# Side-chain changes in a nanobody against a YopX domain protein

The target was a YopX protein domain-containing protein from Paenibacillaceae.

Target sequence: MKREIKFRAWDSETKEMSYDFLSKNWLKVSIESPYVEIMQYTGVHDDTDEQAELYDGDIAEVEYEGQKHICKVQYCGSGYMFVADSLPDGYLWFSEFIEFDRKYCWAEGTKKLGNIYEHPHLLEVESK

Starting nanobody, numbered sequentially along the chain: QVQLQESGGGLVQAGGSLRLSCAASGRTHHIVITGWFRQAPGKEREFVAAIGSRSGRTKYVDSVKGRFTISRDNSKNTVYLEMNSLKPEDTAVYYCGAIDPSTYSITDPSEVNYWGQGTQVTVSS

Folding the sequences together gives this model.
């Protein structure tokens, strides 16, 4: 299955998230800036009617063993993880949650809440 | 870098049971999902069941639901397939397969990163 390849950029000076910075021809400046963080789309939607797209650096609520965990979406060199202190050894792999049909690829039992840049307060109460 | 070794196959009467084991060695921390596949003579290898290495979430092909149970023992790096109520159509070589974090799908054999050598299961009528 082929993933859609796209990115978003956070500018820590302007406090703005951009999902179209590549169409503005600013890729090189964005990559080289110490104030810009670039995040890749994982290729996976959450498990809601809104079908929110999950990016690297998102914060998601993840159902695991009958409990809900507030997790950071994080890339680990070779794959994506849900990261939270309340999880076994602090993480679970994305692939363990993946379901798909002809049209969509989603992480079962997940709900996107925000991201670490726009909504840092979501992690201030410890990921449980 | 990951080696998978199946065991527990054999000849069994219809209605009987077998337990297959898949022992993993090598760089096992990269295994995300382990699954069982089967290949009957003249047919393509097909997905049977899978279990998540950290979550324990399971998935089964419809034809084995209620008859087969996949489980794991992470302390032994081993995944098991308990096969009950066996039918002649379950006759196949059973393969253990695993994916690493770079792959999202276990159910497509072409996406599987690591394979065992297979163990024969024969169900006589």
């Amino acid at each position: 299955m082929k993933r859609e390849i796209k990115f978003r950029a956070w500018d820590s000076e302007t406090k703005e998230m951009s999902y179209d910075f590549l169409s503005k021809n600013w890729l090189k400046v964005s990559i080289e800036s110490p104030y810009v963080e670039i995040m890749q789309y994982t290729g996976v939607h959450d498990d809601t009617d809104e079908q929110a797209e999950l990016y690297d650096g998102d914060i998601a609520e993840v159902e695991y063993e009958g409990q809900k965990h507030i997790c950071k979406v994080q890339y680990c060199g070779s794959g994506y993880m849900f990261v939270a202190d309340s999880l076994p050894d602090g993480y679970l792999w994305f692939s363990e949650f993946i379901e798909f049909d002809r049209k969509y690829c989603w992480a079962e039992g997940t709900k996107k809440l925000g991201n670490i840049y726009e909504h840092p307060h979501l992690l201030e109460v410890e990921s449980k | 870098q990951v080696q998978l070794q199946e065991s527990g196959g054999g000849l069994v009467q219809a209605g009987g049971s077998l337990r297959l084991s898949c022992a993993a060695s090598g760089r096992t921390h990269h295994i995300v999902i382990t699954g069982w596949f089967r290949q009957a003579p003249g047919k393509e290898r097909e997905f049977v069941a899978a279990i998540g290495s950290r979550s324990g979430r399971t998935k089964y092909v419809d034809s084995v639901k209620g008859r087969f149970t996949i489980s794991r023992d992470n302390s032994k790096n081993t995944v098991y397939l308990e096969m009950n109520s066996l039918k002649p159509e379950d006759t196949a070589v059973y393969y253990c397969g695993a994916i690493d974090p770079s792959t999202y799908s276990i159910t497509d054999p072409s996406e599987v990163n690591y394979w065992g050598q297979g163990t024969q299961v024969t169900v006589s009528s």

Every structure and binding outcome here came from prediction, and none was measured.

## 1. G52R

The first candidate carried G52R in CDR2, and the modelled interface deteriorated sharply. The glycine had only grazed target E96, and with arginine the binder could not be placed reliably. The site probably lacked room for so long a side chain. The starting design remained the running best.

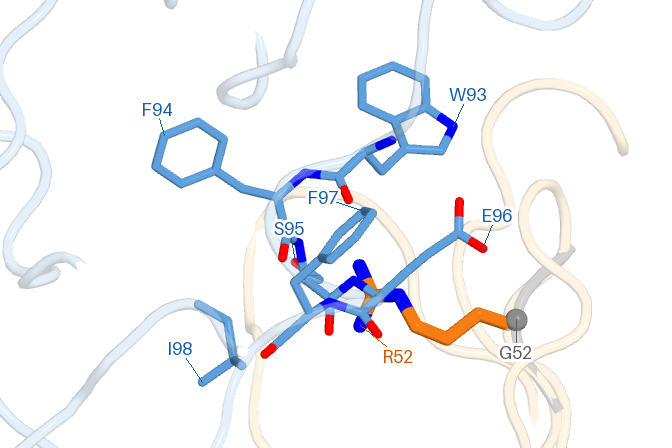
G52R laid onto the earlier design's pose near target residues W93 to I98, with the old side chain gray, the new one orange and the target's residues blue. Here and below, any dashes link polar atoms that lie close in one sampled model; the description keeps to bonds found in a majority of the models.

## 2. S53A/R54K/S105Y/I106Y

With S53A/R54K in CDR2 and S105Y/I106Y in CDR3, predicted affinity increased, giving a new running best. Binder A53 kept the backbone hydrogen bond to target E96, and K54 kept the salt bridge to target D89 while giving up contacts with Y64, Y91 and W93.

In CDR3, Y105 added target M1 to the serine's contact with F100. Y106, replacing an unengaged isoleucine, lay against target F100 and hydrogen-bonded to the I98 backbone. Covering this hydrophobic surface with rings may have helped, but no single change could be credited.

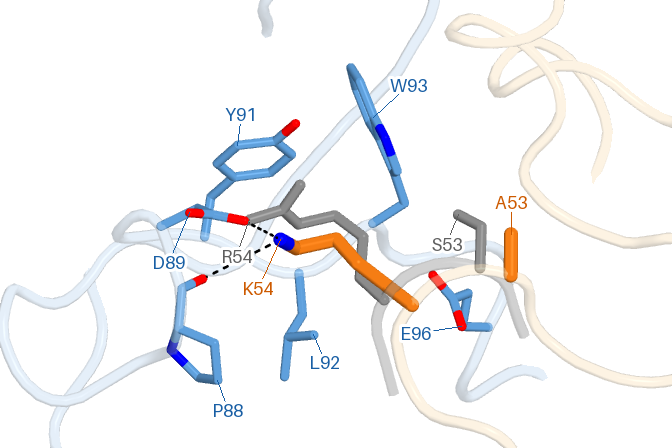
R54K and S53A, shown with target P88, D89, Y91, L92, W93 and E96.

## 3. Y104H

The CDR3 change Y104H underperformed the running best in silico. The tyrosine had rested against target R3, V44, I98 and C105 and hydrogen-bonded to the T42 backbone. Histidine kept I98 and C105 and bonded to S95, but lost the rest. A smaller, more polar ring probably filled this largely hydrophobic site less well.

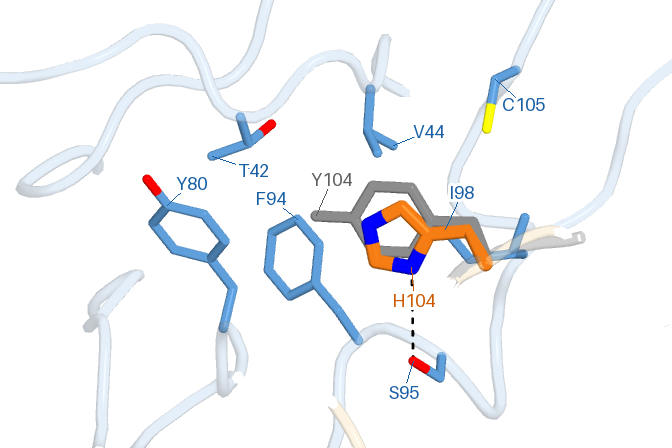
Y104H among target residues including T42, V44, S95, I98 and C105.

## 4. S55V

S55V in CDR2 improved the modelled interface and was carried forward. The serine's side chain had hydrogen-bonded to target E96. Valine gave up that bond, kept the one through its backbone, and nestled among target Y64, L92, E96 and F97, while binder G56 gained a backbone bond to E96. Burying nonpolar surface here seemed to be worth more than the hydroxyl.

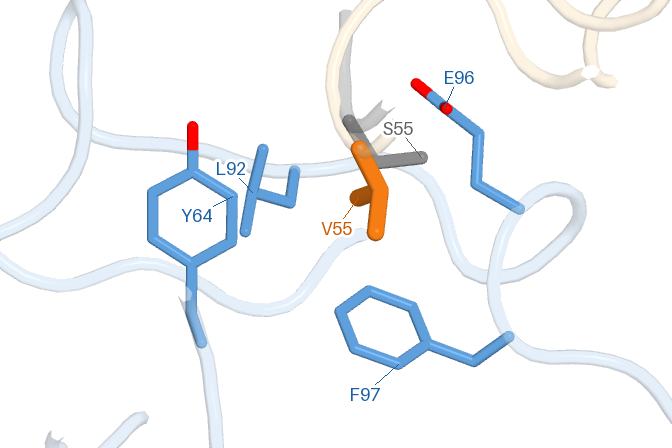
S55V beside target Y64, L92, E96 and F97.

## 5. A53G

Predicted affinity decreased steeply with A53G in CDR2, and the change was dropped. Alanine, like serine before it, had hydrogen-bonded to target E96 through its backbone, whereas the glycine candidate had no dependable binding pose. Glycine can form the same bond, so the contacts did not explain the result; added flexibility may have unsettled the loop.

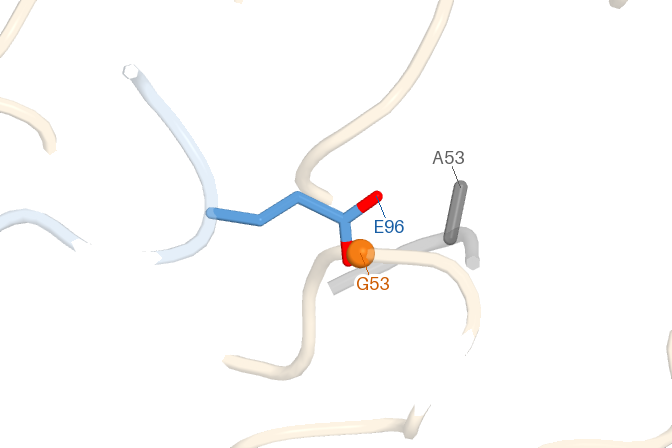
A53G laid onto the earlier design's pose, next to target E96.

## 6. Y105K

The candidate with Y105K in CDR3 underperformed in silico. The tyrosine had covered target M1, F100 and C105, while lysine only brushed M1 and F100. Binder Y106 picked up target I98, but a flexible, charged chain was apparently a poor substitute for a broad ring on this nonpolar patch.

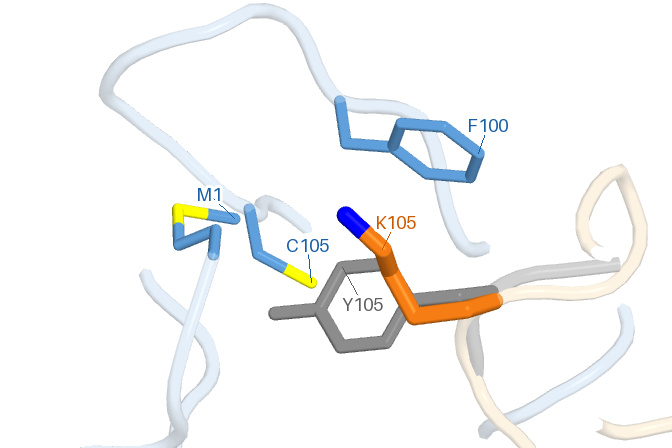
Y105K with target M1, F100 and C105.

## 7. T107F

T107F, also in CDR3, left predicted affinity about the same and was not kept. Both residues leaned on target F100, so the larger ring found no new partner. Elsewhere, binder K59 lost its contact with target E99 and its salt bridge to E108.

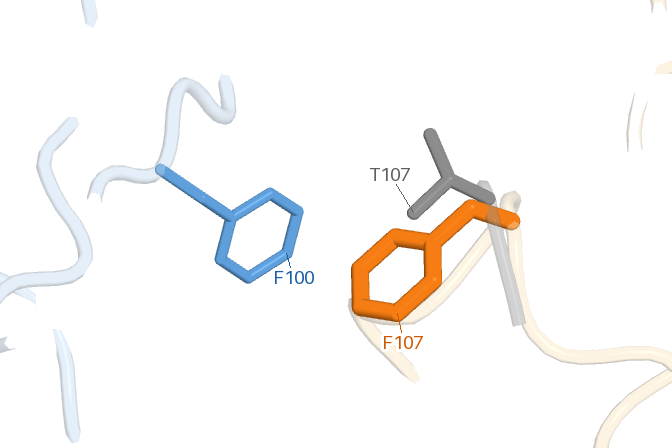
T107F next to target F100.

## 8. Y104R

With Y104R, the modelled interface deteriorated markedly. Arginine preserved the hydrogen bond to the target's T42 backbone but lost the tyrosine's packing against R3, V44, F94, I98 and C105. It also brought a positive charge close to target R3. Repulsion and lost hydrophobic contact probably both contributed, and binder V32 and K59 shed contacts too.

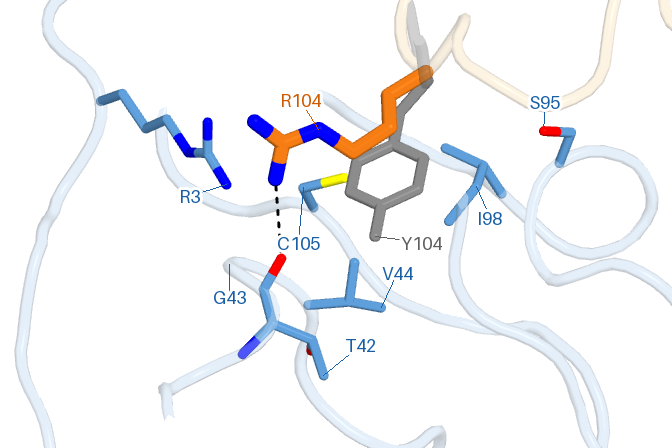
Y104R among target residues including R3, T42, V44, I98 and C105.

## 9. P101R

P101R in CDR3 underperformed by a wide margin in silico. The proline had sat against target W93, with its backbone hydrogen-bonded to S95, and the arginine candidate yielded no trustworthy pose. Proline both restrains a loop and offers a compact surface to an aromatic ring, and either role may have mattered.

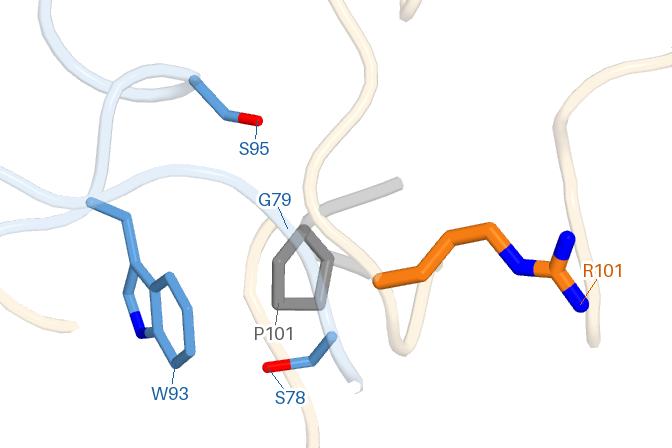
P101R near target S78, G79, W93 and S95.

## 10. A53S/K54R/Y105G/Y106I

Combining A53S/K54R/Y105G/Y106I decreased predicted affinity, so the running best stood. Binder S53 and R54 still made backbone bonds to target E96, and R54 kept the D89 salt bridge. G105 and I106, however, had no lasting hold on the target, where the tyrosines had between them covered M1, F100 and C105. That loss was a plausible cause, though the changes were not separated.

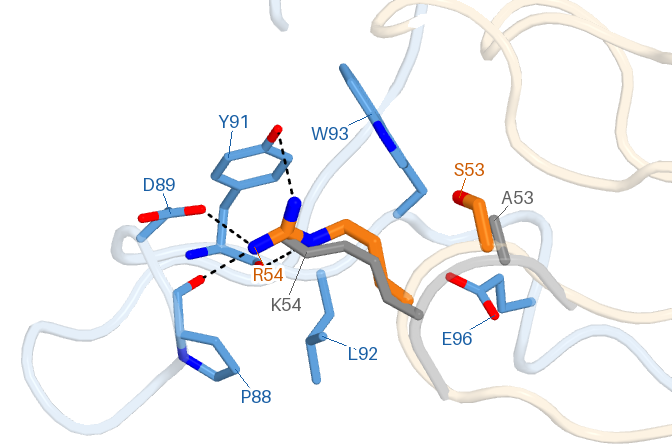
K54R and A53S, shown with target P88, D89, Y91, L92, W93 and E96.

## 11. G52A

The modelled interface improved with G52A, which joined the running best. Alanine's methyl group settled against target E96, which glycine had hardly reached. The gain came even though binder K54 lost its bonds to the target's P88 and Y91 backbones and V55 lost L92. Set beside the arginine result, this suggested a gap with room for only a small side chain.

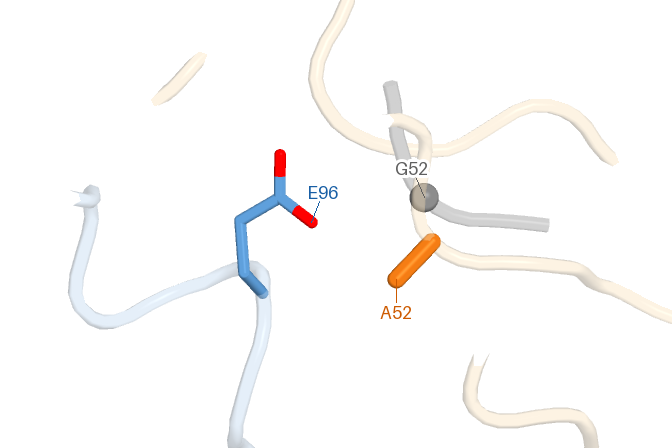
G52A next to target E96.

## 12. Y104F

Y104F performed on a par with the running best in silico, and tyrosine was retained. Phenylalanine lost the hydrogen bond to the target's T42 backbone, but kept V44, I98 and C105 and added F94. Together with the histidine and arginine results, this implied that a large hydrophobic ring mattered more than the hydroxyl.

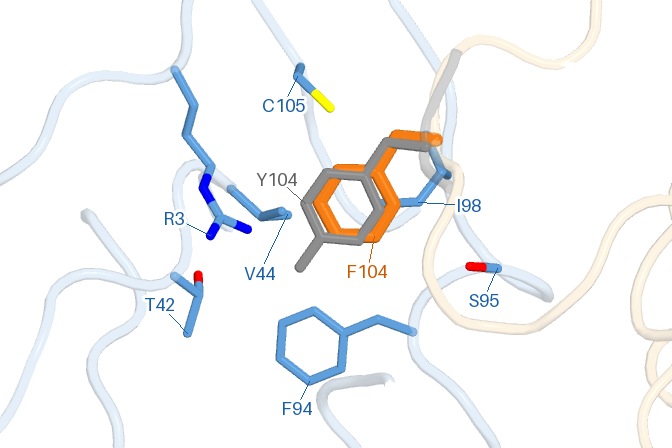
Y104F among target residues including T42, V44, F94, I98 and C105.

## 13. R57W

Predicted affinity decreased when CDR2 carried R57W. The arginine had formed salt bridges with target E99 and E108 and hydrogen bonds to the F97 and I98 backbones. Tryptophan exchanged these for contact with E96 and a bond to its backbone. A neutral ring probably suited this acidic patch less well, and arginine stayed.

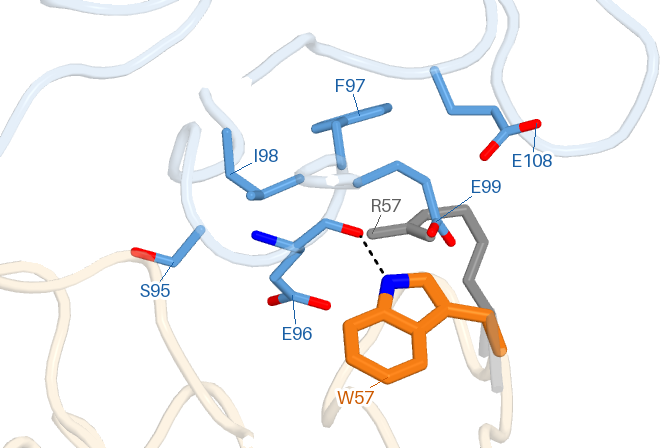
R57W with target S95 to E99 and E108.

## 14. Y106L

Y106L in CDR3 made the modelled interface deteriorate and was discarded. The tyrosine had touched target F100 and hydrogen-bonded to the I98 backbone, whereas leucine made no persistent contact. Binder Y104 also lost target C105, and binder T107 lost F100. Since isoleucine had been similarly idle here, hydrophobicity alone seemed insufficient without tyrosine's reach, ring or hydroxyl.

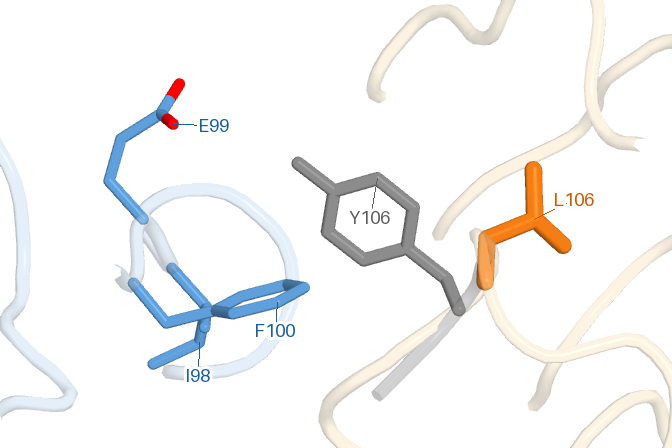
Y106L beside target I98, E99 and F100.

## 15. I33K

The CDR1 change I33K outperformed the running best in silico and was adopted. Isoleucine had only skimmed target S95. Lysine ran alongside E96 and hydrogen-bonded to the backbones of S95 and I98, at the end of a short target helix. Its amino group probably suited the carbonyls there, enough to offset lost polar contacts at binder A53, K59 and T103.

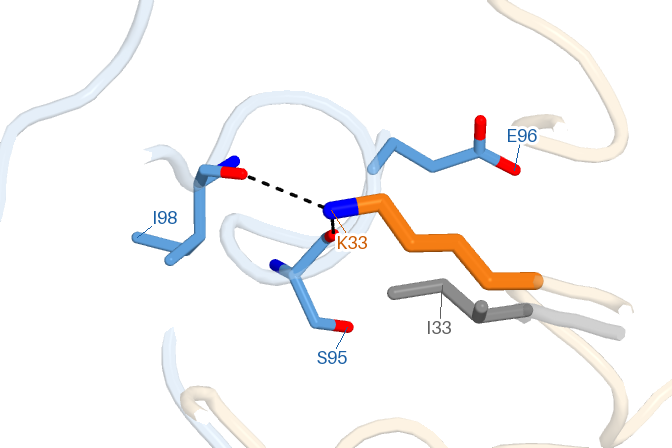
I33K with target S95, E96 and I98.

## 16. K54R/R57N/S102N/Y105R

K54R/R57N/S102N/Y105R, spanning CDR2 and CDR3, decreased predicted affinity and was set aside. Binder R54 reproduced the lysine's contacts, but N57 lost the salt bridge to target E108 and the contact with E99. Binder N102 lost the backbone-to-backbone bond with target S78, and R105 kept M1 and F100 but not C105. Any of these losses could have contributed.

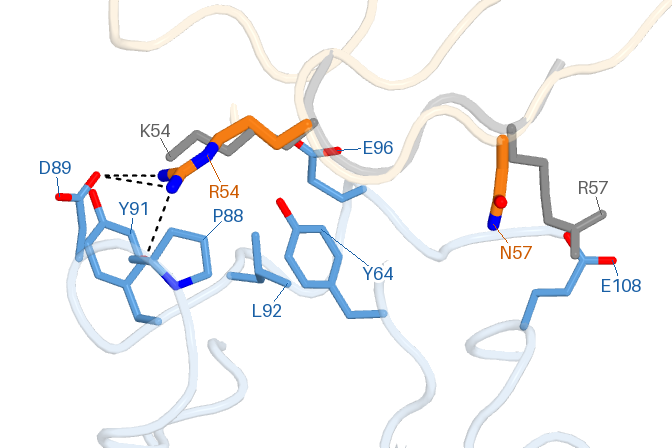
K54R and R57N among target residues including D89, L92, E96 and E108.

## 17. D108E

Predicted affinity was essentially unchanged by D108E in the binder's CDR3. Neither acidic side chain engaged the target consistently, so the extra length probably had nothing to act on. The change was not kept.

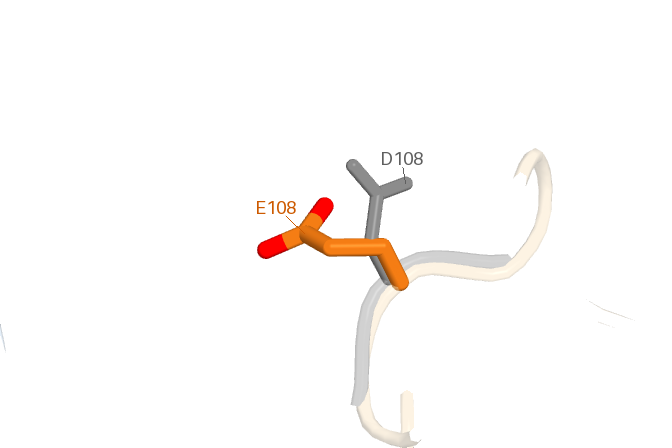
The binder's D108E change, with no target residue close enough to be drawn.

## The final design

The overall best was candidate 15, which carried I33K/G52A/S53A/R54K/S55V/S105Y/I106Y. It far outperformed the starting design in silico, and its interface was predicted with confidence.

Final sequence: QVQLQESGGGLVQAGGSLRLSCAASGRTHHIVKTGWFRQAPGKEREFVAAIAAKVGRTKYVDSVKGRFTISRDNSKNTVYLEMNSLKPEDTAVYYCGAIDPSTYYYTDPSEVNYWGQGTQVTVSS

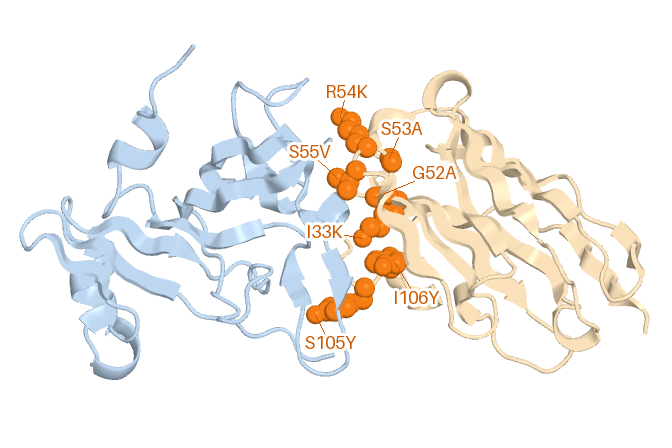
The whole final complex, with the target pale blue, the binder pale orange and the side chains that differ from the start as orange spheres.

## What this target wants from a binder

The predictions favored a close fit around the target's F94–F97 helix, especially E96. On the binder, that meant lysine at 33 to reach the target backbone, alanine at 52, and valine at 55 against target Y64 and F97. Binder V32 and P101 covered target W93, while S102 paired its backbone with target S78.

They also favored aromatic rings in CDR3. Binder position 104 took tyrosine or phenylalanine against target V44, I98 and C105, and tyrosines at 105 and 106 covered target F100. Positive charge fitted where it had an acidic partner, with binder 57 facing target E108 and binder 54 facing D89, although lysine and arginine at 54 were never compared alone.

The predictions disfavored arginine at binder 52, 101 or 104 and glycine at 53 most strongly. Histidine at 104, lysine at 105, leucine at 106 and tryptophan at 57 also lowered predicted affinity, while larger side chains at 107 and 108 brought no computed gain.